Engineer: The target is the [ribosomal protein bS18]-alanine N-acetyltransferase from Actinomycetota: MPVTSATIRSMQWSDVESVVALEQQLFPVDAWSPEAFWAELALVPQTRCYIVAVDSHEQIVGYAGLFNAGSDADIQTVAVAPDAQGRGIGRLLLRSLLDTARSRGSSRVFLEVRSDNASAMAMYLAHGFEQLNVRRDYYAPGVDAVVMRLMVGHE

The starting design is an 83-residue minibinder: DNEVKIYIFVQKDKKTGEYDVLILLIVNGPNIVGYAVGKLKVKNKEELEELIEKVEENRKEIALEVLGEEYPKVEVIVKYQEN

Modelled complex:
Amino acid sequence: MPVTSATIRSMQWSDVESVVALEQQLFPVDAWSPEAFWAELALVPQTRCYIVAVDSHEQIVGYAGLFNAGSDADIQTVAVAPDAQGRGIGRLLLRSLLDTARSRGSSRVFLEVRSDNASAMAMYLAHGFEQLNVRRDYYAPGVDAVVMRLMVGHE
Amino acid sequence: DNEVKIYIFVQKDKKTGEYDVLILLIVNGPNIVGYAVGKLKVKNKEELEELIEKVEENRKEIALEVLGEEYPKVEVIVKYQEN
Repeated sequence: MPVTSATIRSMQWSDVESVVALEQQLFPVDAWSPEAFWAELALVPQTRCYIVAVDSHEQIVGYAGLFNAGSDADIQTVAVAPDAQGRGIGRLLLRSLLDTARSRGSSRVFLEVRSDNASAMAMYLAHGFEQLNVRRDYYAPGVDAVVMRLMVGHE
Repeated sequence: DNEVKIYIFVQKDKKTGEYDVLILLIVNGPNIVGYAVGKLKVKNKEELEELIEKVEENRKEIALEVLGEEYPKVEVIVKYQEN
């Protein structure tokens, strides 16, 4: 029973500097700029959904983003602060995005994940994602992008 | 064709009652590219409305200055964020 629980809320433009600080920590080579995040937020809710996970002290401990077009959606990112990993926050973020994709009528959800990220891979497989393709050396020599897809059921 | 929009993001600062404002120009073409035009604080709703009006009046000049070319249609969109 963790005494600190995270809650999910919409990402706001004023969150972006905190998000970018985490982005730079987690993805030092390919971190998005503040302008990239702000541009995504400009397109919420029409074709985007961006969310943050916030702890009991109002600190952002994770974030995630979704692009949707027609019956397809793409998970742009799911990220958790290093000191908050292992507490189910990634699953909470993922499930929130999947709920949004379903509510917006998506039938397929796609993502790309680093071949060396075993924990993310396991999480996606546990949620029903399956591997479709591999883009060799996409992130770095020896680090591939694994393309995964989830088929979303309707009632 | 490429669409140019200027977004004015507005958030009221709970502690001071002032408004935090981000002015972002977006070009929506093959890729979506954003340019931060300005980030500022205004004291009250009257100053906020004056700022919005100035951006609307000067939208094409702002686009020309930022992008280096003329655009015949530049839309201004105000986005208010609660808290």

Where do they meet?

Analyst: The binder lays three strands and a loop against a mostly helical site, including the target's Trp13, Ser14 and Glu17 and its stretch from Glu35 to Val44. All structures and binding effects here are computed, not measured.

Engineer: The first candidate has Q11A and K39E. Binder Gln11 rests on target Trp13 and hydrogen-bonds to Ser14, while binder Lys39 forms a salt bridge with target Glu17. Is the pair positive, negative or null for affinity?

Analyst: Strongly negative, most likely. No reliable binding mode emerges. Alanine cannot make the side-chain hydrogen bond, and glutamate would face a like charge, so either could be responsible.

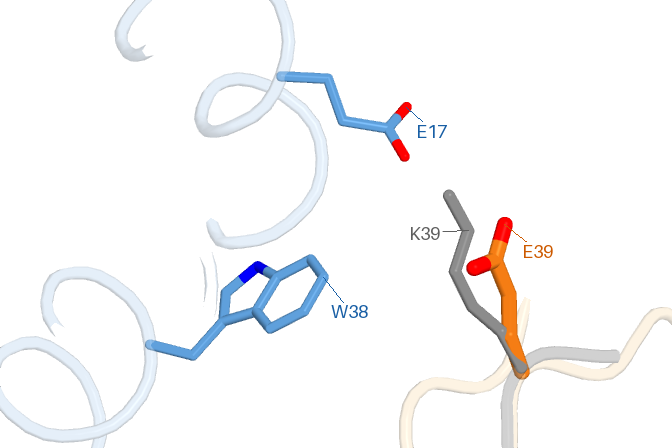
K39E near target Glu17 and Trp38, with the variant overlaid on the earlier pose, the old side chain gray, the new one orange and target residues blue. The close-ups each come from a single predicted structure, whose polar contacts are dashed; the text counts only contacts that most of the models share.

Engineer: Binder Leu22 lies against target Trp13 and Trp38, and binder Lys79 hydrogen-bonds to the target backbone at Leu41, Ala42 and Val44. Might L22M with K79L bind more poorly?

Analyst: Yes, much poorer binding is expected, with no dependable pose. Leucine cannot replace lysine's side-chain hydrogen bonds, and flexible methionine may fit the tryptophans less well.

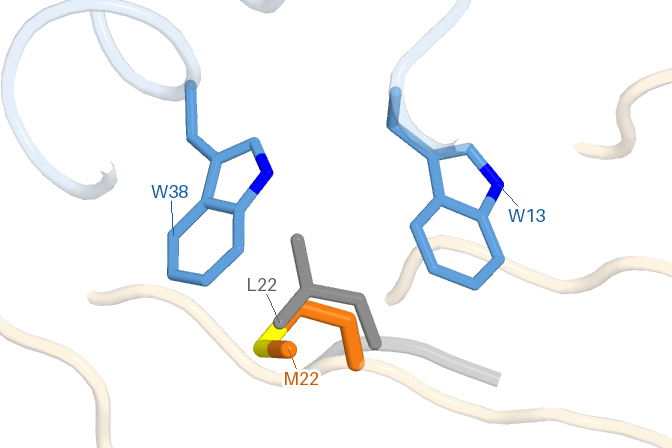
L22M beside target Trp13 and Trp38.

Engineer: Binder Tyr7 contacts target Ala42, and Gln11 still meets target Trp13 and Ser14. Classify Y7F with Q11K: enhancing, neutral or detrimental?

Analyst: Strongly enhancing, by prediction, so this becomes the baseline. Phe7 keeps the Ala42 contact. Lys11 stays on Trp13 but drops the bond to Ser14, which binder Gln81 now engages. Shedding a hydroxyl may suit the nonpolar alanine, and lysine's long chain may suit the tryptophan ring, but their contributions cannot be separated.

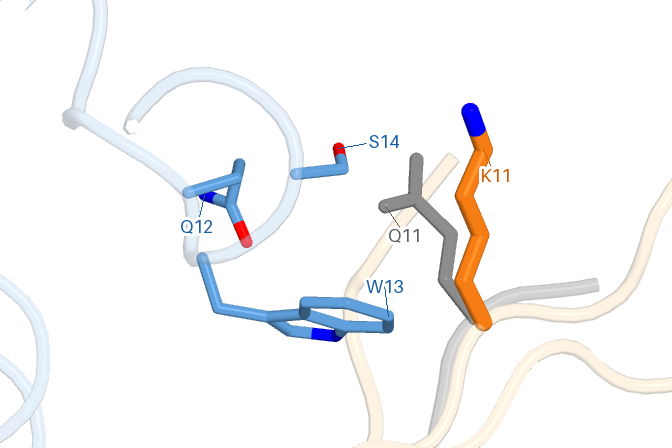
Q11K beside target Gln12, Trp13 and Ser14.

Engineer: Binder Ala36 touches target Glu35, and Lys79 holds the target backbone. Is binding preserved, improved or reduced after A36Q and K79W?

Analyst: Greatly reduced, in the prediction. Gln36 only grazes target Glu35 and Trp38, and Trp79 merely brushes Leu41, Ala42 and Val44. Losing lysine's hydrogen bonds is a plausible cause.

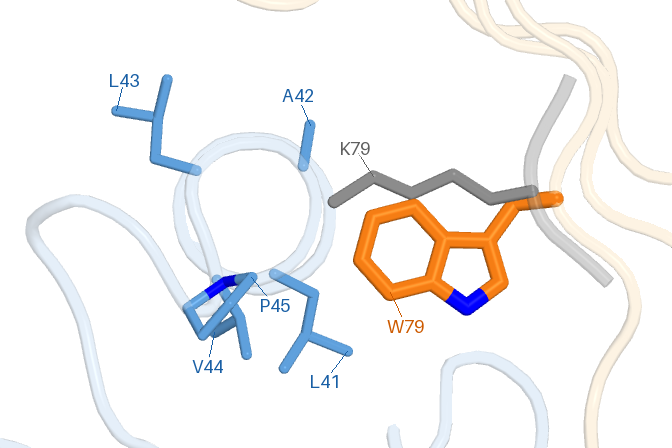
K79W beside the target stretch from Leu41 to Pro45.

Engineer: Next come I26V, A36T and Q81E. Binder Ile26 contacts target Ala39, and binder Ala36 meets Glu35. Binder Gln81 lies against target Gln12 and Trp13, hydrogen-bonding to Trp13 and Ser14. Does binding get worse or better?

Analyst: Better, most likely, and all three enter the baseline. Thr36 hydrogen-bonds to target Glu35. Glu81 keeps the packing and bonds to both the backbone and side chain of Ser14, while Val26 just skims target Ala42. The new polar contacts may outweigh the lighter packing at position 26.

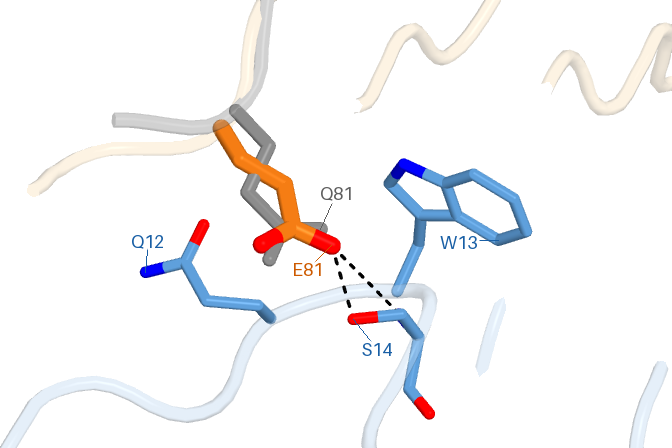
Q81E beside target Gln12, Trp13 and Ser14.

Engineer: Neither Asn28 nor Tyr80 of the binder has a lasting target contact. How do N28I and Y80P rate for affinity?

Analyst: Positive, most likely, and both carry forward. Ile28 lightly touches target Leu43, and Pro80 makes no consistent contact. Binder Leu24 and Val26 now rest on target Ala39, and Thr36 on Glu35. Meanwhile binder Lys79 loses its bond to Leu41, and Glu81 its packing. The benefit may be indirect, perhaps from proline stiffening the loop.

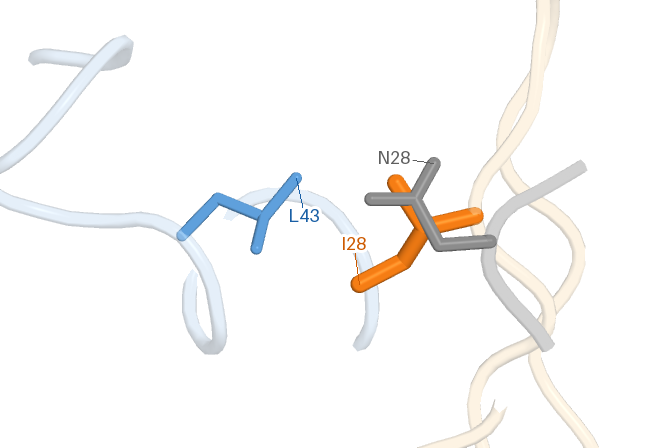
N28I beside target Leu43.

Engineer: Binder Phe7 sits on target Ala42, Lys11 sits on Trp13, and Gly34 grazes target Glu35 and Ala39. Would F7M, K11L and G34M together weaken binding?

Analyst: Yes, far weaker binding is expected, and the binder finds no convincing placement. Methionine may crowd the helix where glycine leaves room, though the other substitutions could matter as much.

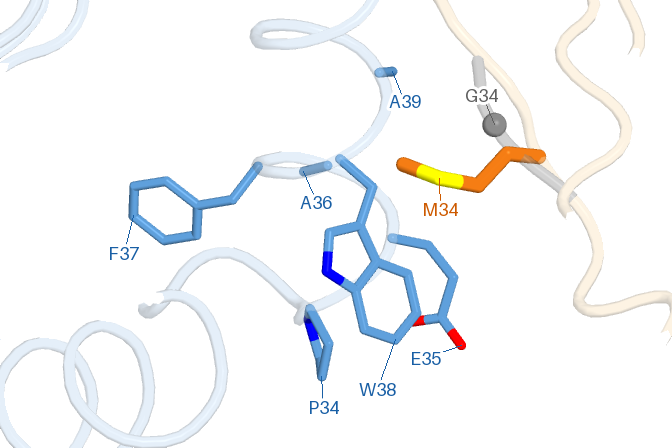
G34M beside the target stretch from Pro34 to Ala39.

Engineer: Binder Val21 hardly reaches target Trp13, while Thr36 contacts and hydrogen-bonds to target Glu35. How would you classify V21Y with T36Y?

Analyst: Detrimental, by prediction. Tyr21 remains marginal. Tyr36 lies against target Glu35 and Trp38 without the hydrogen bond, and binder Glu82 loses its bond to the Trp13 backbone. Extra bulk apparently does not repay those losses.

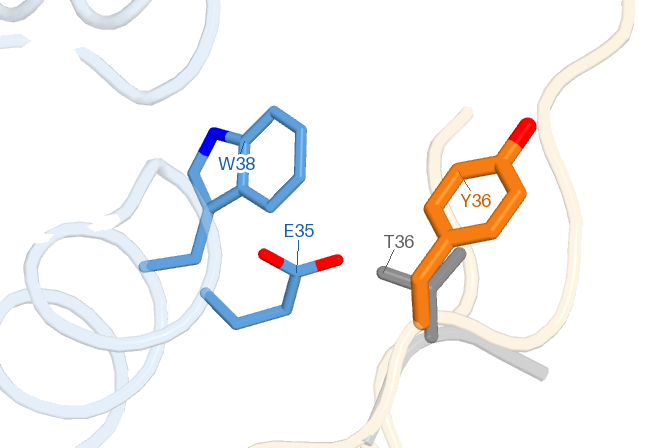
T36Y beside target Glu35 and Trp38.

Engineer: Binder Leu24 covers target Trp38 and Ala39. Binder Glu82 now nestles against target Gln12 and Trp13 and hydrogen-bonds to Trp13 and Ser14, including their backbone. Is binding preserved after L24D and E82S?

Analyst: It is predicted to be sharply reduced, with no trustworthy pose. Aspartate would bury a charge on a nonpolar patch, and serine probably lacks glutamate's reach.

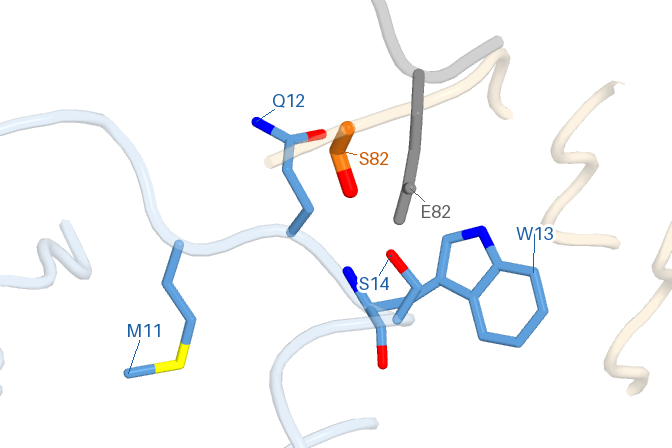
E82S near target Gln12, Trp13 and Ser14, with the variant overlaid on the earlier pose.

Engineer: Binder Phe9 touches target Trp13, Leu41 and Ala42, and Leu24 covers Trp38 and Ala39. Binder Lys79 leans on target Ala42 and bonds to the backbone there and at Val44. Is binding worse or better with F9Y, L24F and K79R?

Analyst: Worse, most likely. Tyr9 keeps Trp13 but trades its other packing for hydrogen bonds to the target backbone at Trp38 and Ala42. Phe24 adds contact with Glu35, and Arg79 adds a bond to Leu41. Yet binder Val26 and Thr36 lose packing, so the larger side chains may disturb the fit nearby.

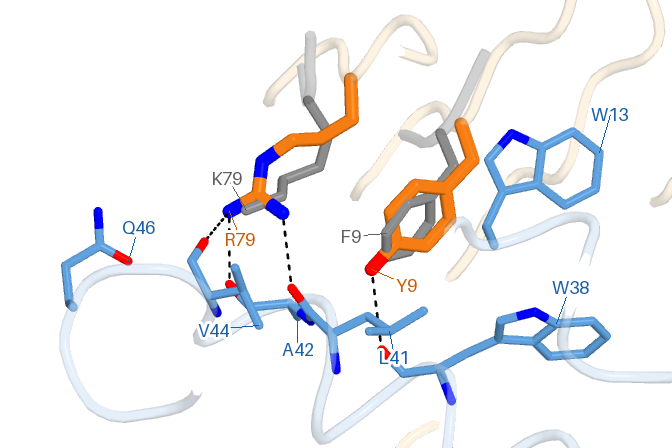
F9Y and K79R among target Trp13, Trp38, Leu41, Ala42 and Val44.

Engineer: Binder Phe7 and Phe9 share target Ala42, with Phe9 also on Trp13 and Leu41. Rate F7W with F9Y.

Analyst: Strongly negative, most likely. Trp7 retains Ala42 and Tyr9 makes the same trade, but the binder shifts. Its Asp20, Val26 and Thr36 lose their packing against target Trp13, Ala39 and Glu35, respectively. Enlarging both neighboring rings may exceed the available space.

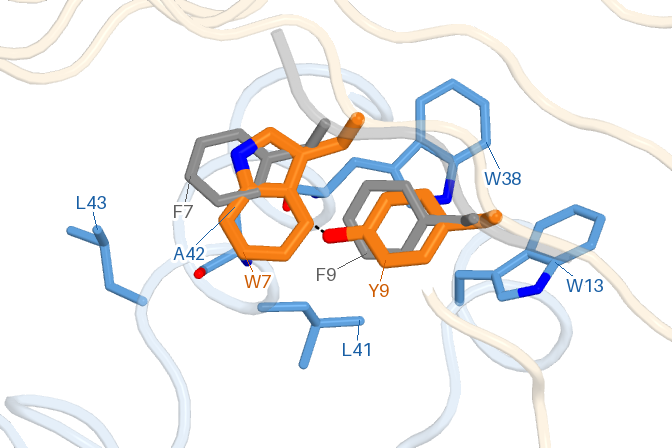
F7W and F9Y near target Trp13, Trp38, Leu41, Ala42 and Leu43.

Engineer: Binder Val21 skims target Trp13, Lys79 bonds to Ala42 and Val44, and Glu82 bonds to Trp13 and Ser14. Might V21W, K79R and E82S bind more poorly?

Analyst: Yes, much poorer binding is expected. Trp21 stays peripheral, and Arg79 gains the bond to target Leu41 but stops resting on Ala42. Ser82 bonds only to target Gln12, which suggests that abandoning Trp13 and Ser14 is costly.

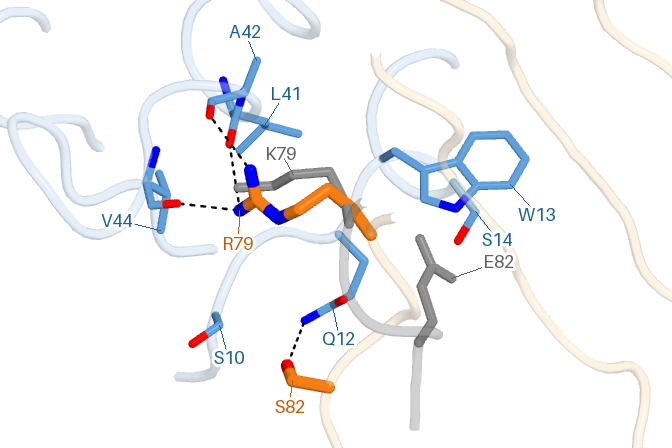
K79R and E82S near target Gln12, Trp13, Ser14, Leu41, Ala42 and Val44.

Engineer: Binder Phe9 spans target Trp13, Leu41 and Ala42, and binder Lys39 pairs with Glu17. Are F9I and K39F enhancing, neutral or detrimental?

Analyst: Highly detrimental, by prediction, leaving the pose uncertain. Phe39 cannot form the salt bridge, and branched isoleucine may not fill the space a flat ring does.

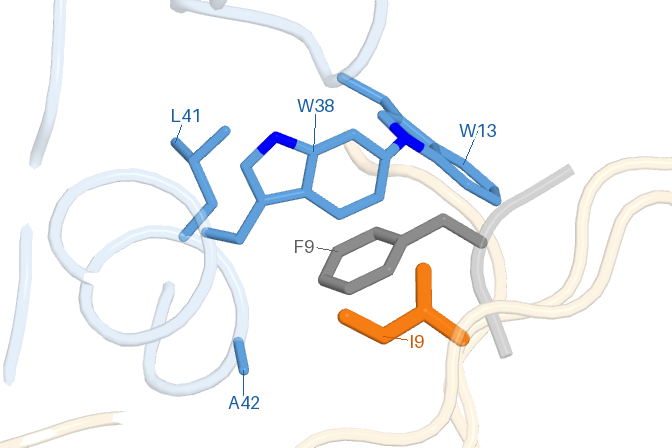
F9I among target Trp13, Trp38, Leu41 and Ala42.

Engineer: Binder Phe9 and Leu22 both touch target Trp13, and Leu22 also meets Trp38. Do F9H and L22F preserve, improve or reduce binding?

Analyst: They should reduce it severely, and no credible complex emerges. Histidine brings polarity to a nonpolar patch, while phenylalanine may be the wrong shape for the tryptophan pair.

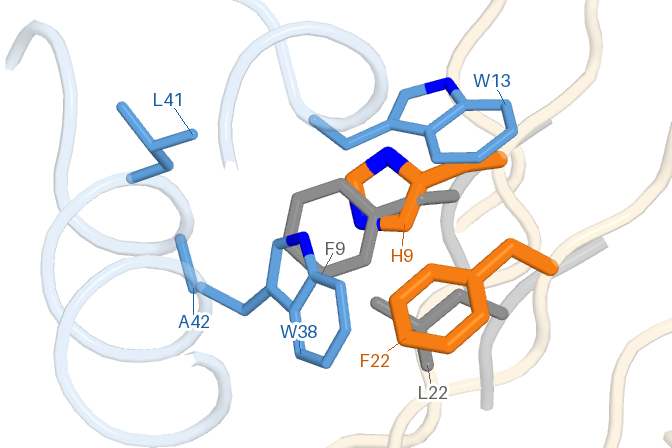
F9H and L22F among target Trp13, Trp38, Leu41 and Ala42.

Engineer: Binder Ile28 only brushes target Leu43, and Phe9 has its contacts with Trp13, Leu41 and Ala42. Worse or better with F9Y and I28L?

Analyst: Worse, most likely. Leu28 sits more firmly on Leu43, but Tyr9 again swaps packing for backbone bonds. Binder Leu24 loses target Ala39, and Glu82 loosens its hold on Gln12 and Trp13. Every Tyr9 candidate so far falls behind, which casts suspicion on the hydroxyl, although it never appears alone.

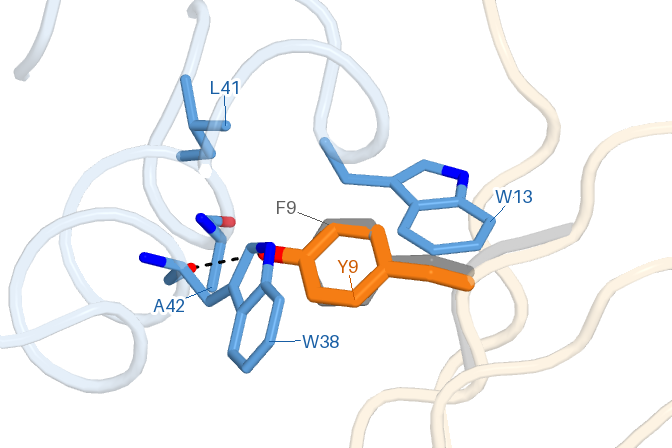
F9Y among target Trp13, Trp38, Leu41 and Ala42.

Engineer: Binder Phe7 contacts target Ala42, Leu22 contacts Trp13 and Trp38, and Leu24 contacts Trp38 and Ala39. What is the rating for F7M, L22Y and L24W?

Analyst: Strongly negative, most likely, with no well-defined binding mode. Large rings in place of both leucines may overcrowd target Trp38.

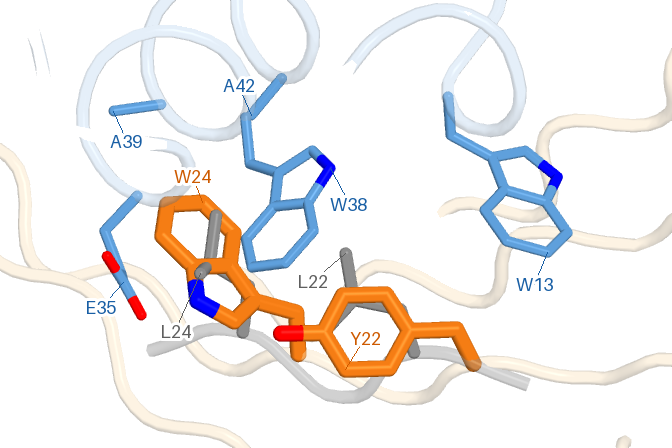
L22Y and L24W near target Trp13, Glu35, Trp38, Ala39 and Ala42.

Engineer: Binder Ile32 lies against target Ala39, Glu40 and Leu43, and Gly34 grazes Glu35 and Ala39. Should I32E with G34K bind less well?

Analyst: Yes, far less well, in the prediction. Lys34 reaches target Glu35, Ala36 and Ala39, but Glu32 makes no lasting contact, and binder Val26 loses Ala39. An acid probably suits neither nonpolar Leu43 nor acidic Glu40.

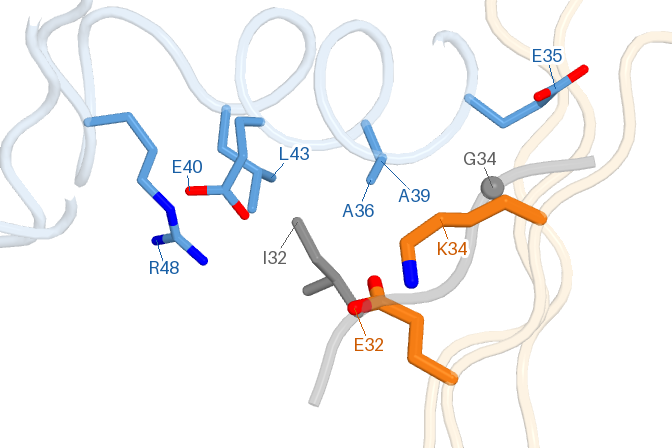
I32E and G34K near target Glu35, Ala36, Ala39, Glu40, Leu43 and Arg48.

Engineer: Binder Leu22 meets both target tryptophans, and Ile32 covers Ala39, Glu40 and Leu43. Classify L22Y with I32N.

Analyst: Strongly detrimental, by prediction, and the binder has no reliable position. Both substitutions put polar groups into largely nonpolar contacts, which may explain it.

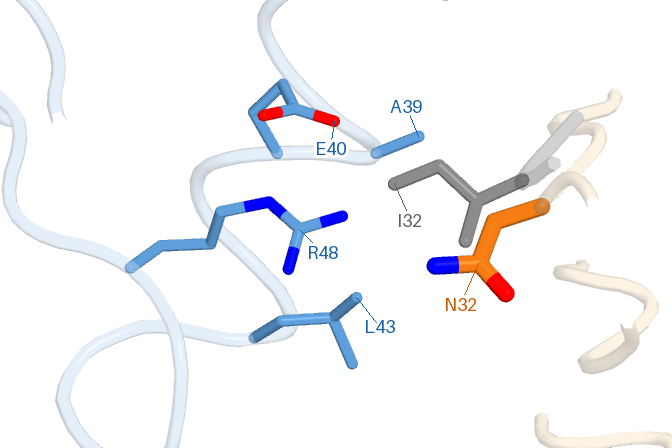
I32N near target Ala39, Glu40, Leu43 and Arg48.

Engineer: Which design is best overall?

Analyst: The baseline carrying Y7F, Q11K, I26V, N28I, A36T, Y80P and Q81E. It is predicted to bind far better than the start, and its interface is modelled with confidence.

Its sequence is: DNEVKIFIFVKKDKKTGEYDVLILLVVIGPNIVGYTVGKLKVKNKEELEELIEKVEENRKEIALEVLGEEYPKVEVIVKPEEN

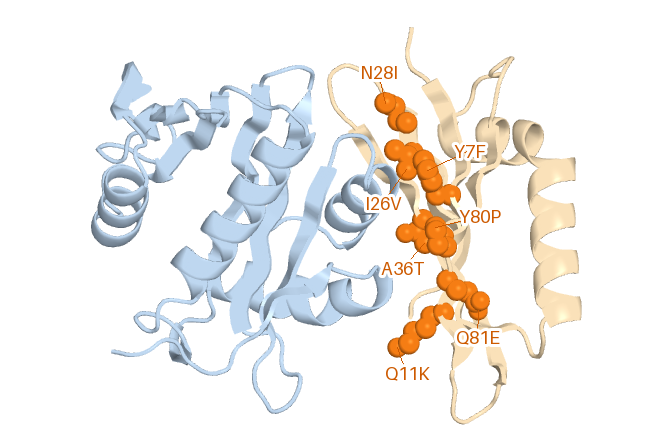
The final complex, with the target pale blue, the binder pale orange and the side chains that differ from the start as orange spheres.

Engineer: What does this target want from a binder?

Analyst: The predictions favor a closely fitted nonpolar center. That means phenylalanine at binder positions 7 and 9 over target Ala42, with Phe9 also reaching Trp13 and Leu41. It means leucine at 22 and 24 against the tryptophans, and compact aliphatic residues at 26 and 32 around target Ala39 and Leu43.

Around that center, they favor binder Lys11 along target Trp13, Thr36 bonding to Glu35, Lys39 pairing with Glu17, Lys79 holding the backbone at Ala42 and Val44, and Glu82 reaching Trp13 and Ser14.

They disfavor larger rings or polar groups in the center, long side chains at binder position 34, and removal of the charged anchors, even when new contacts appear. Every candidate combines substitutions, so each single-position preference remains an inference.